Biochemist: The target is the trehalose operon transcriptional repressor from Weissella viridescens.

Target sequence: MGLEIDYAIKTLTVELADADDRRYMQIPAYAPVVVVRSKTYLKDSAVVSYTESRHRADRFSSVILLKGIKREGI

Starting minibinder: PLTIDELLALYRREGARAALRAAMRRAASHPPGSPEYDESEDFMALVVADEAEREGEEVEIPLPSEDGQFYFRLRRLERQ

Predicted complex (target, then binder):
Amino acid sequence: MGLEIDYAIKTLTVELADADDRRYMQIPAYAPVVVVRSKTYLKDSAVVSYTESRHRADRFSSVILLKGIKREGI
Amino acid sequence: PLTIDELLALYRREGARAALRAAMRRAASHPPGSPEYDESEDFMALVVADEAEREGEEVEIPLPSEDGQFYFRLRRLERQ
Repeated sequence: MGLEIDYAIKTLTVELADADDRRYMQIPAYAPVVVVRSKTYLKDSAVVSYTESRHRADRFSSVILLKGIKREGI
Repeated sequence: PLTIDELLALYRREGARAALRAAMRRAASHPPGSPEYDESEDFMALVVADEAEREGEEVEIPLPSEDGQFYFRLRRLERQ
């Protein structure tokens, strides 16, 4: 599997805990859950991969690295 | 935690279960949204998609973290 990532689109939402959330994260019913859904695009093909991660809201933080844009001209 | 190349080698050698568990440990070792986390997530998604294509069926695998802070729900296709 030759992975060469082009970009990803991530959607972050807050939902209320369902049965699986309660089981896997041991949180009460209707506790807030941060849900991150991701679509990933590969350079060699227009393949869309989907993932979903579900996080305890009281333990979620996200770090995003943003690279500077290289100046060309002007 | 293993590099992406080591995860690929593990997948080829030991199969999907070993590779997914190792990728989860890598993801859990980095903040959500970091390059290493995102790479691990994408690797997991591609392994599940590859396995589902070979098996000809939907595959849903829950991958919880060891500390119960989060988990992945992996499928080949998502509905909205």

Structural biologist: Every structure here, and every gain, loss or tie in binding, is a computational estimate rather than a measurement.

Biochemist: Take the starting binder as the reference and rank its D42F variant against it. Which binds the target more strongly?

Structural biologist: Neither; they are predicted to be equivalent, so the reference stays. D42, in the binder's third helix, rests against target I5 and hydrogen bonds to T40. Phenylalanine gives up that bond but lies across target I5, T40, L42 and S49, while binder L46 loses touch with target M1. The broader packing may simply offset the losses.

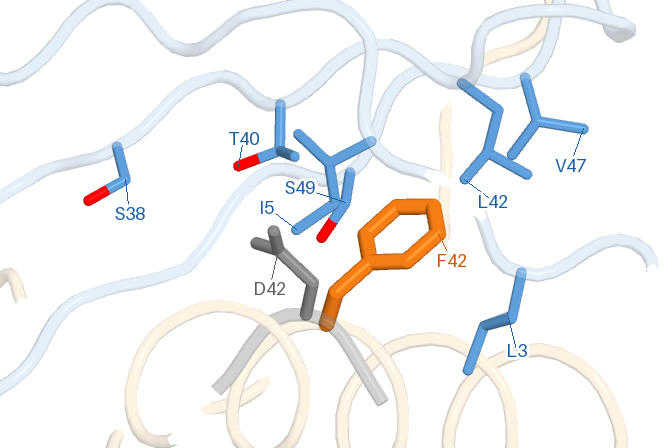
D42F, with the old side chain in gray, the new one in orange, and target residues including I5, T40, L42 and S49 in blue. In every panel, a dashed line is a polar contact in that particular model; the description keeps to bonds found in a majority of the models.

Biochemist: Tell me whether F72L affects how the binder binds.

Structural biologist: It seems to: predicted binding weakens, and F72 stays. Either side chain at this position in the binder's second strand touches target S53. Elsewhere, binder R75 gains a backbone hydrogen bond with target Y50, but binder E41 loses its hydrogen bond to target T51 and binder L8 leaves target M1. Branched leucine may fit less well here.

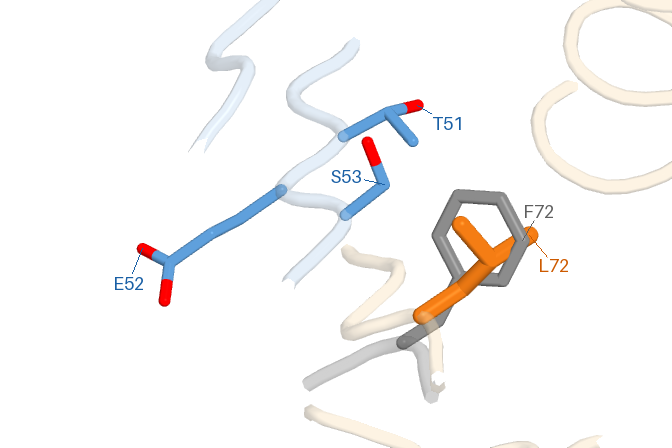
F72L beside target T51, E52 and S53.

Biochemist: What is the net effect of changing the reference by V47M?

Structural biologist: No net effect is predicted, so the change is dropped. V47, in the binder's third helix, only grazes target M1, and methionine finds no lasting partner. Binder L8 and L46 also lose contact with M1, apparently at little cost.

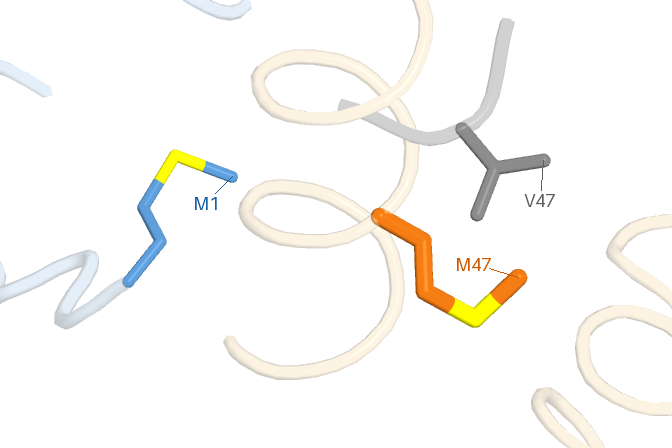
V47M with target M1.

Biochemist: Quick question: does Y71E make it bind better?

Structural biologist: No, it is predicted to bind worse, and tyrosine stays. From the binder's second strand, Y71 nestles among target D20, D21, Y24, M25 and R54, hydrogen bonding to both the side chain and backbone of D21. Glutamate still touches Y24 and R54 and keeps the backbone bond to R54, but it loses the D21 bonds and puts a negative charge beside that aspartate. Lost packing and repulsion probably both contribute. The salt bridge from binder D38 to target K10 also disappears.

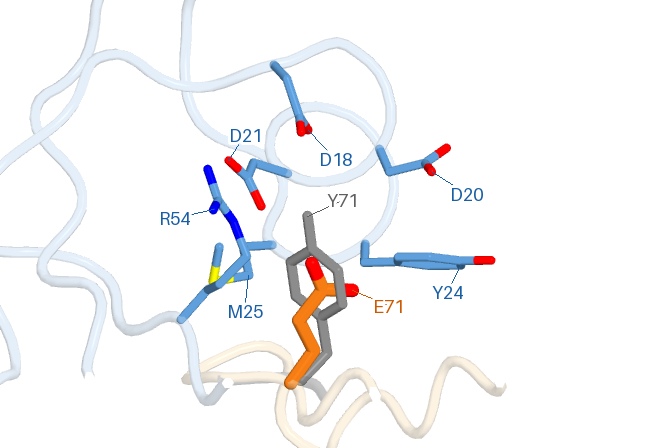
Y71E among target D20, D21, Y24, M25 and R54.

Biochemist: Which binds more strongly, the E41H candidate or the reference?

Structural biologist: The reference, by a large predicted margin, so it stands. E41, in the binder's third helix, forms a salt bridge with target K10 and a hydrogen bond with T51. Histidine hydrogen bonds to both but, being mostly neutral, does not replace the charge pairing. That is the likeliest cause, although binder L8 and L46 also come away from target M1.

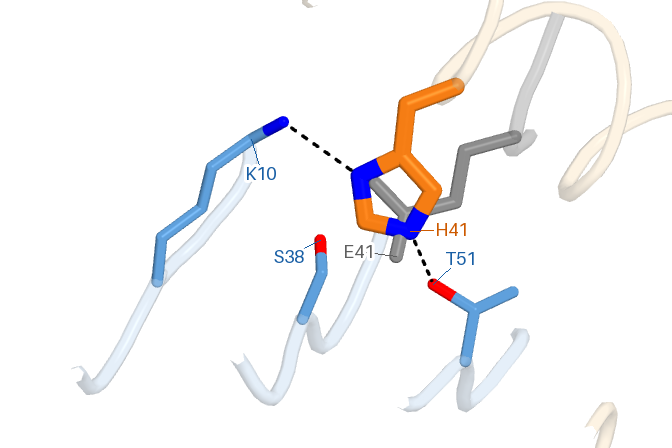
E41H with target K10, S38 and T51.

Biochemist: Do Y37T and F72D together affect binding?

Structural biologist: They seem to: computed binding weakens sharply, and neither is kept. In the reference, binder Y37 in the third helix brushes target S53 and H55, and binder F72 leans on S53. The candidate cannot be placed reliably on the target, so there are no new contacts to read. Burying a charge at 72 could be costly, but I cannot separate the two changes.

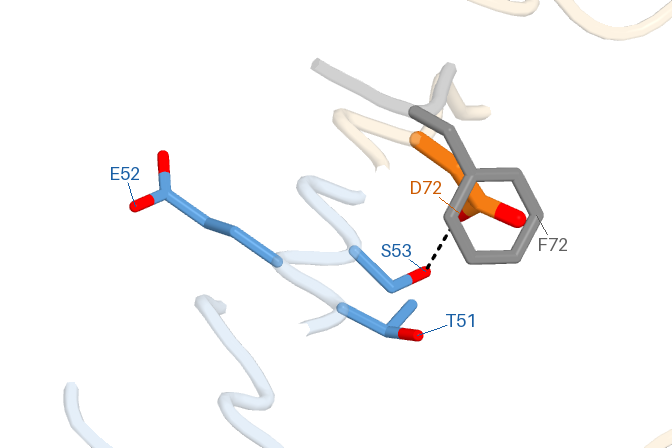
F72D with target T51, E52 and S53.

Biochemist: What does Q69D do to binding overall?

Structural biologist: It has no net effect in the predictions, and the reference stays. Q69, in a binder loop, makes a backbone hydrogen bond with target R56 and lies against R59. Aspartate keeps both and adds a salt bridge with R59. That attraction may only repay the cost of taking the charges out of water.

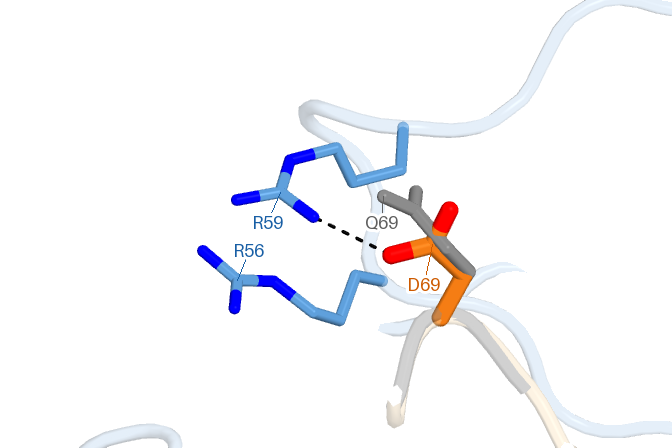
Q69D beside target R56 and R59.

Biochemist: Does Y37K improve binding?

Structural biologist: No, modelled binding is far worse, so Y37 remains. The tyrosine only skims target S53 and H55, and lysine makes no stable contact. Among other shifts, binder P32 loses its packing against target H55 and F60. The ring may help position that loop, since its own light contacts hardly explain so large a loss.

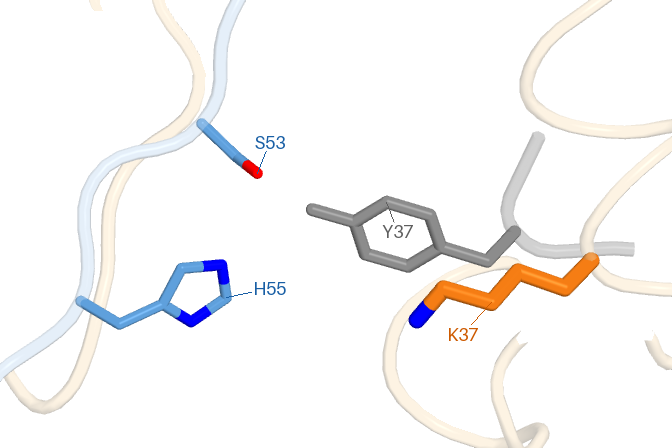
Y37K with target S53 and H55.

Biochemist: Rank the candidate with P62E and Q69L against the reference.

Structural biologist: The candidate is predicted to be stronger and becomes the reference. In the binder's first strand, glutamate 62 keeps proline's contact with target Y24 and adds a hydrogen bond to it, despite the like charge of target D20 nearby. Leucine 69 preserves the backbone bond with target R56 and the packing against R59. The new hydrogen bond is a plausible contributor, but neither change is tested alone.

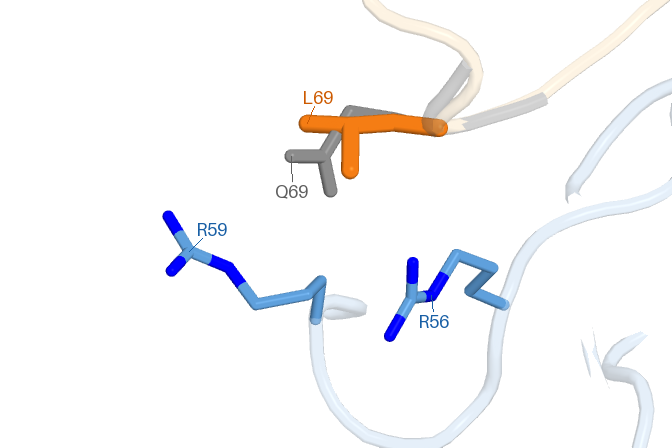
Q69L beside target R56 and R59.

Biochemist: Tell me whether F72M makes a difference.

Structural biologist: It seems to: predicted binding improves, and methionine is carried forward. It touches target S53 just as phenylalanine does. Binder E41 loses its hydrogen bond to target T51, and binder R73 loses its salt bridge with target D18 and its packing against E52, so the contacts do not explain the gain. Perhaps a flexible, unbranched chain fits better than either the ring or leucine.

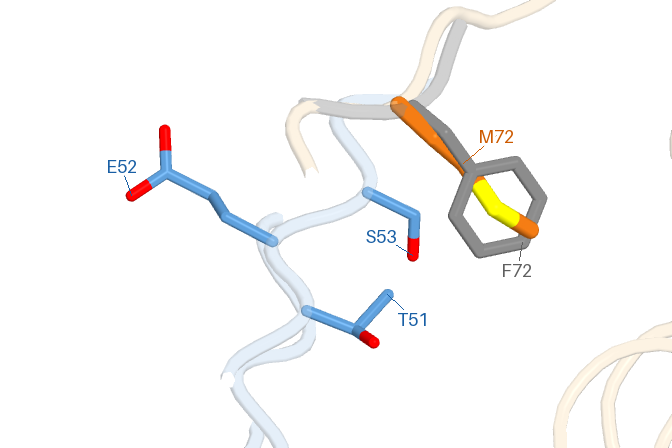
F72M beside target T51, E52 and S53.

Biochemist: What is the net effect of G33T with E53D?

Structural biologist: None is predicted, and neither is kept. Binder G33 sits in a loop, in glancing contact with target S62 through L65. Threonine hydrogen bonds to S62, but binder P32 loses its own bond to that serine, which may make an even trade. In the binder's third helix, residue 53 scarcely reaches target L3 with either acidic side chain.

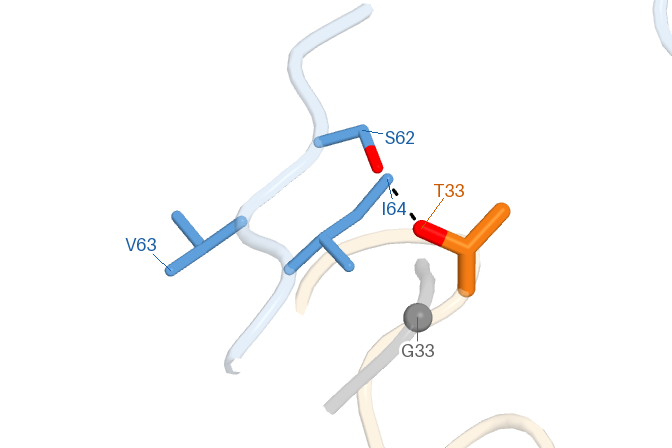
G33T with target S62, V63 and I64.

Biochemist: Does G33L with S40A make it bind better?

Structural biologist: Yes, computed binding goes up, and both enter the reference. Leucine 33 reaches the hydrophobic target residues V36 and F60, and binder Y37 settles against target H55, although binder P32 loses a backbone bond with target V63. Binder residue 40, in the third helix, has no persistent target contact either way. The leucine packing is an attractive explanation, but alanine may also help by favoring the helix.

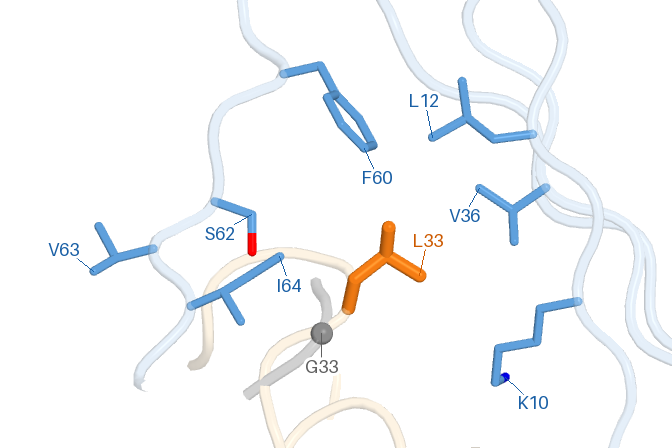
G33L among target residues including V36, F60, S62 and V63.

Biochemist: Between the reference and a candidate with R12M and R76M, which is stronger?

Structural biologist: Neither; their predicted binding is alike, so the reference holds. Residue 12, in the binder's first helix, stays at the fringe of target M1. Residue 76, in its second strand, rests on target V47 as either arginine or methionine. Neither positive charge looks essential.

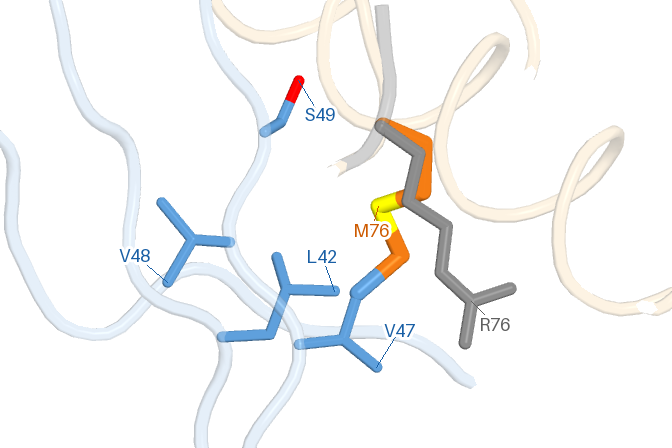
R76M with target L42, V47, V48 and S49.

Biochemist: Does L77F affect binding?

Structural biologist: Not according to the predictions, and leucine stays. L77, in the binder's second strand, pairs its backbone with target V48 and touches both V48 and Y50. Phenylalanine retains the backbone bond and the Y50 contact but no longer packs against V48. The larger ring seems to offer no advantage.

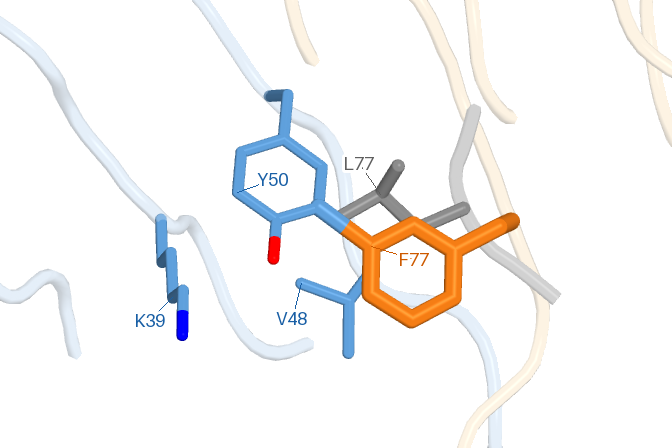
L77F with target K39, V48 and Y50.

Biochemist: What is the net result of A45T?

Structural biologist: No net change in modelled binding, so it is left out. A45, in the binder's third helix, touches target T40 and hydrogen bonds through its backbone to target S49. Threonine keeps only the T40 contact, and binder L33 loses target F60. The contacts do not show what makes up for these losses.

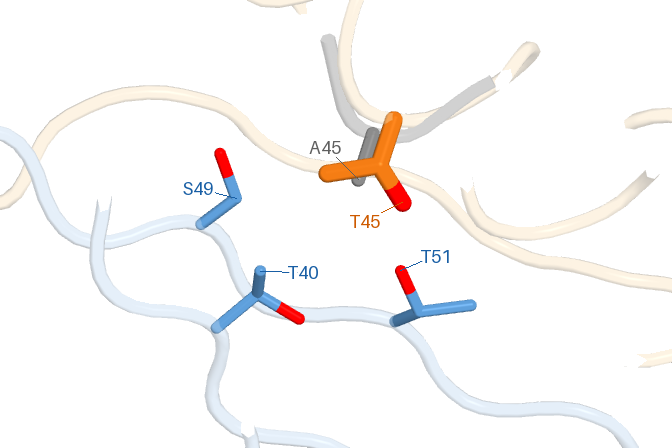
A45T with target T40, S49 and T51.

Biochemist: Do D50F and Y71L together make it bind better?

Structural biologist: No, the pair is expected to bind worse and is dropped. In the binder's third helix, D50 hardly meets target L3, whereas phenylalanine covers M1 and L3. Leucine 71 still touches target Y24 and R54 but gives up D20, D21, M25 and tyrosine's side-chain hydrogen bonds. Binder E62 also loses its hold on Y24. Given Y71E, I suspect the missing tyrosine, though this pair does not isolate it.

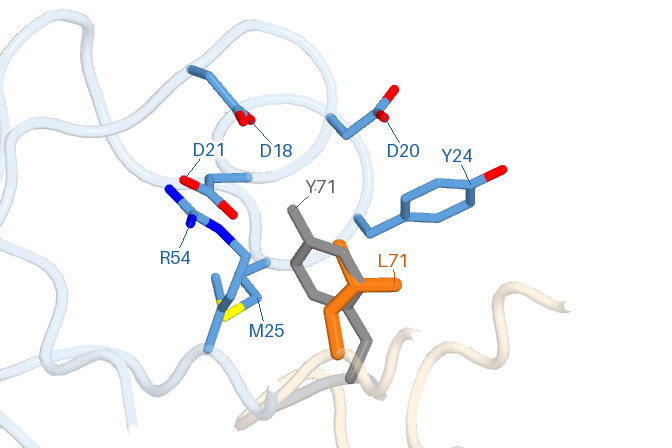
Y71L among target D20, D21, Y24, M25 and R54.

Biochemist: How does R76A rank against the reference?

Structural biologist: The candidate is predicted to bind more strongly and becomes the reference. Arginine lies against target V47, while alanine touches target S49. Binder E53 now packs against V47 and hydrogen bonds to target S45, although binder A45 leaves target T40. Since methionine at 76, alongside R12M, brings no gain, making room probably matters more than removing the charge.

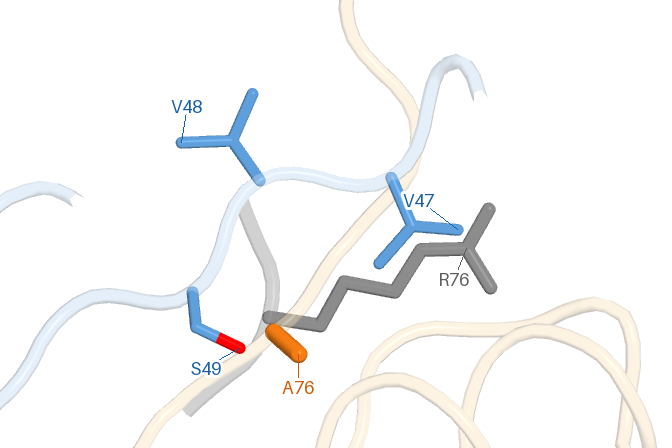
R76A with target V47, V48 and S49.

Biochemist: Tell me whether E78M affects binding.

Structural biologist: It doesn't appear to in the predictions, so E78 stays. This residue in the binder's second strand touches target A46, and methionine extends to target V47 as well. Meanwhile binder E41 loses its packing against target T51, which may cancel any benefit.

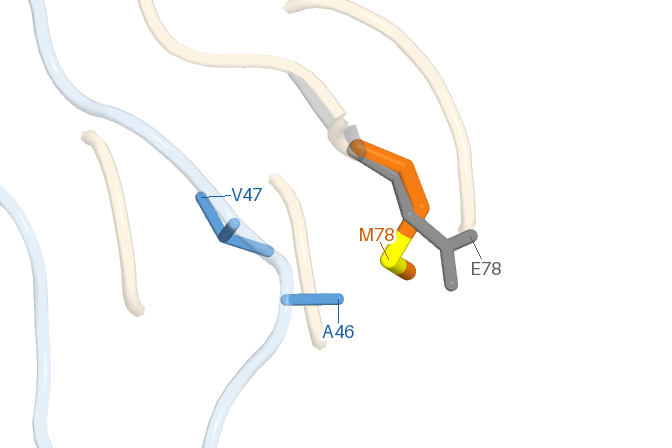
E78M beside target A46 and V47.

Biochemist: Which design is best overall?

Structural biologist: The one carrying G33L, S40A, P62E, Q69L, F72M and R76A. It is predicted to bind far better than the start, with a confidently modelled interface.

Its sequence: PLTIDELLALYRREGARAALRAAMRRAASHPPLSPEYDEAEDFMALVVADEAEREGEEVEIELPSEDGLFYMRLRALERQ

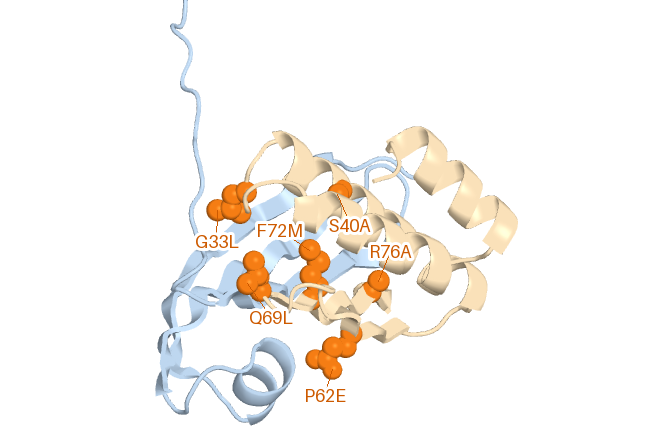
The whole final complex, with the target in pale blue, the binder in pale orange, and side chains that differ from the start as orange spheres.

Biochemist: What does this target want from a binder?

Structural biologist: The predictions favor a strand that pairs backbone to backbone with the target, using binder positions 69 to 79 along target R56 to A46. On that strand they favor tyrosine at 71, which combines broad packing with hydrogen bonds to target D21, flexible methionine at 72, and small alanine at 76. In the binder's third helix, they favor a negative charge at 41 facing target K10, and tyrosine at 37 near target H55.

Leucine at binder 33, against target V36 and F60, and glutamate at binder 62, bonded to target Y24, also look useful, though each is supported only together with its partner change, S40A or Q69L respectively.

The predictions argue against glutamate and probably leucine at binder 71, histidine at 41, lysine at 37, and leucine or possibly aspartate at 72. Larger hydrophobic side chains at binder 42, 47, 77 or 78 bring no computed gain, so an added contact alone is a poor reason to keep a change.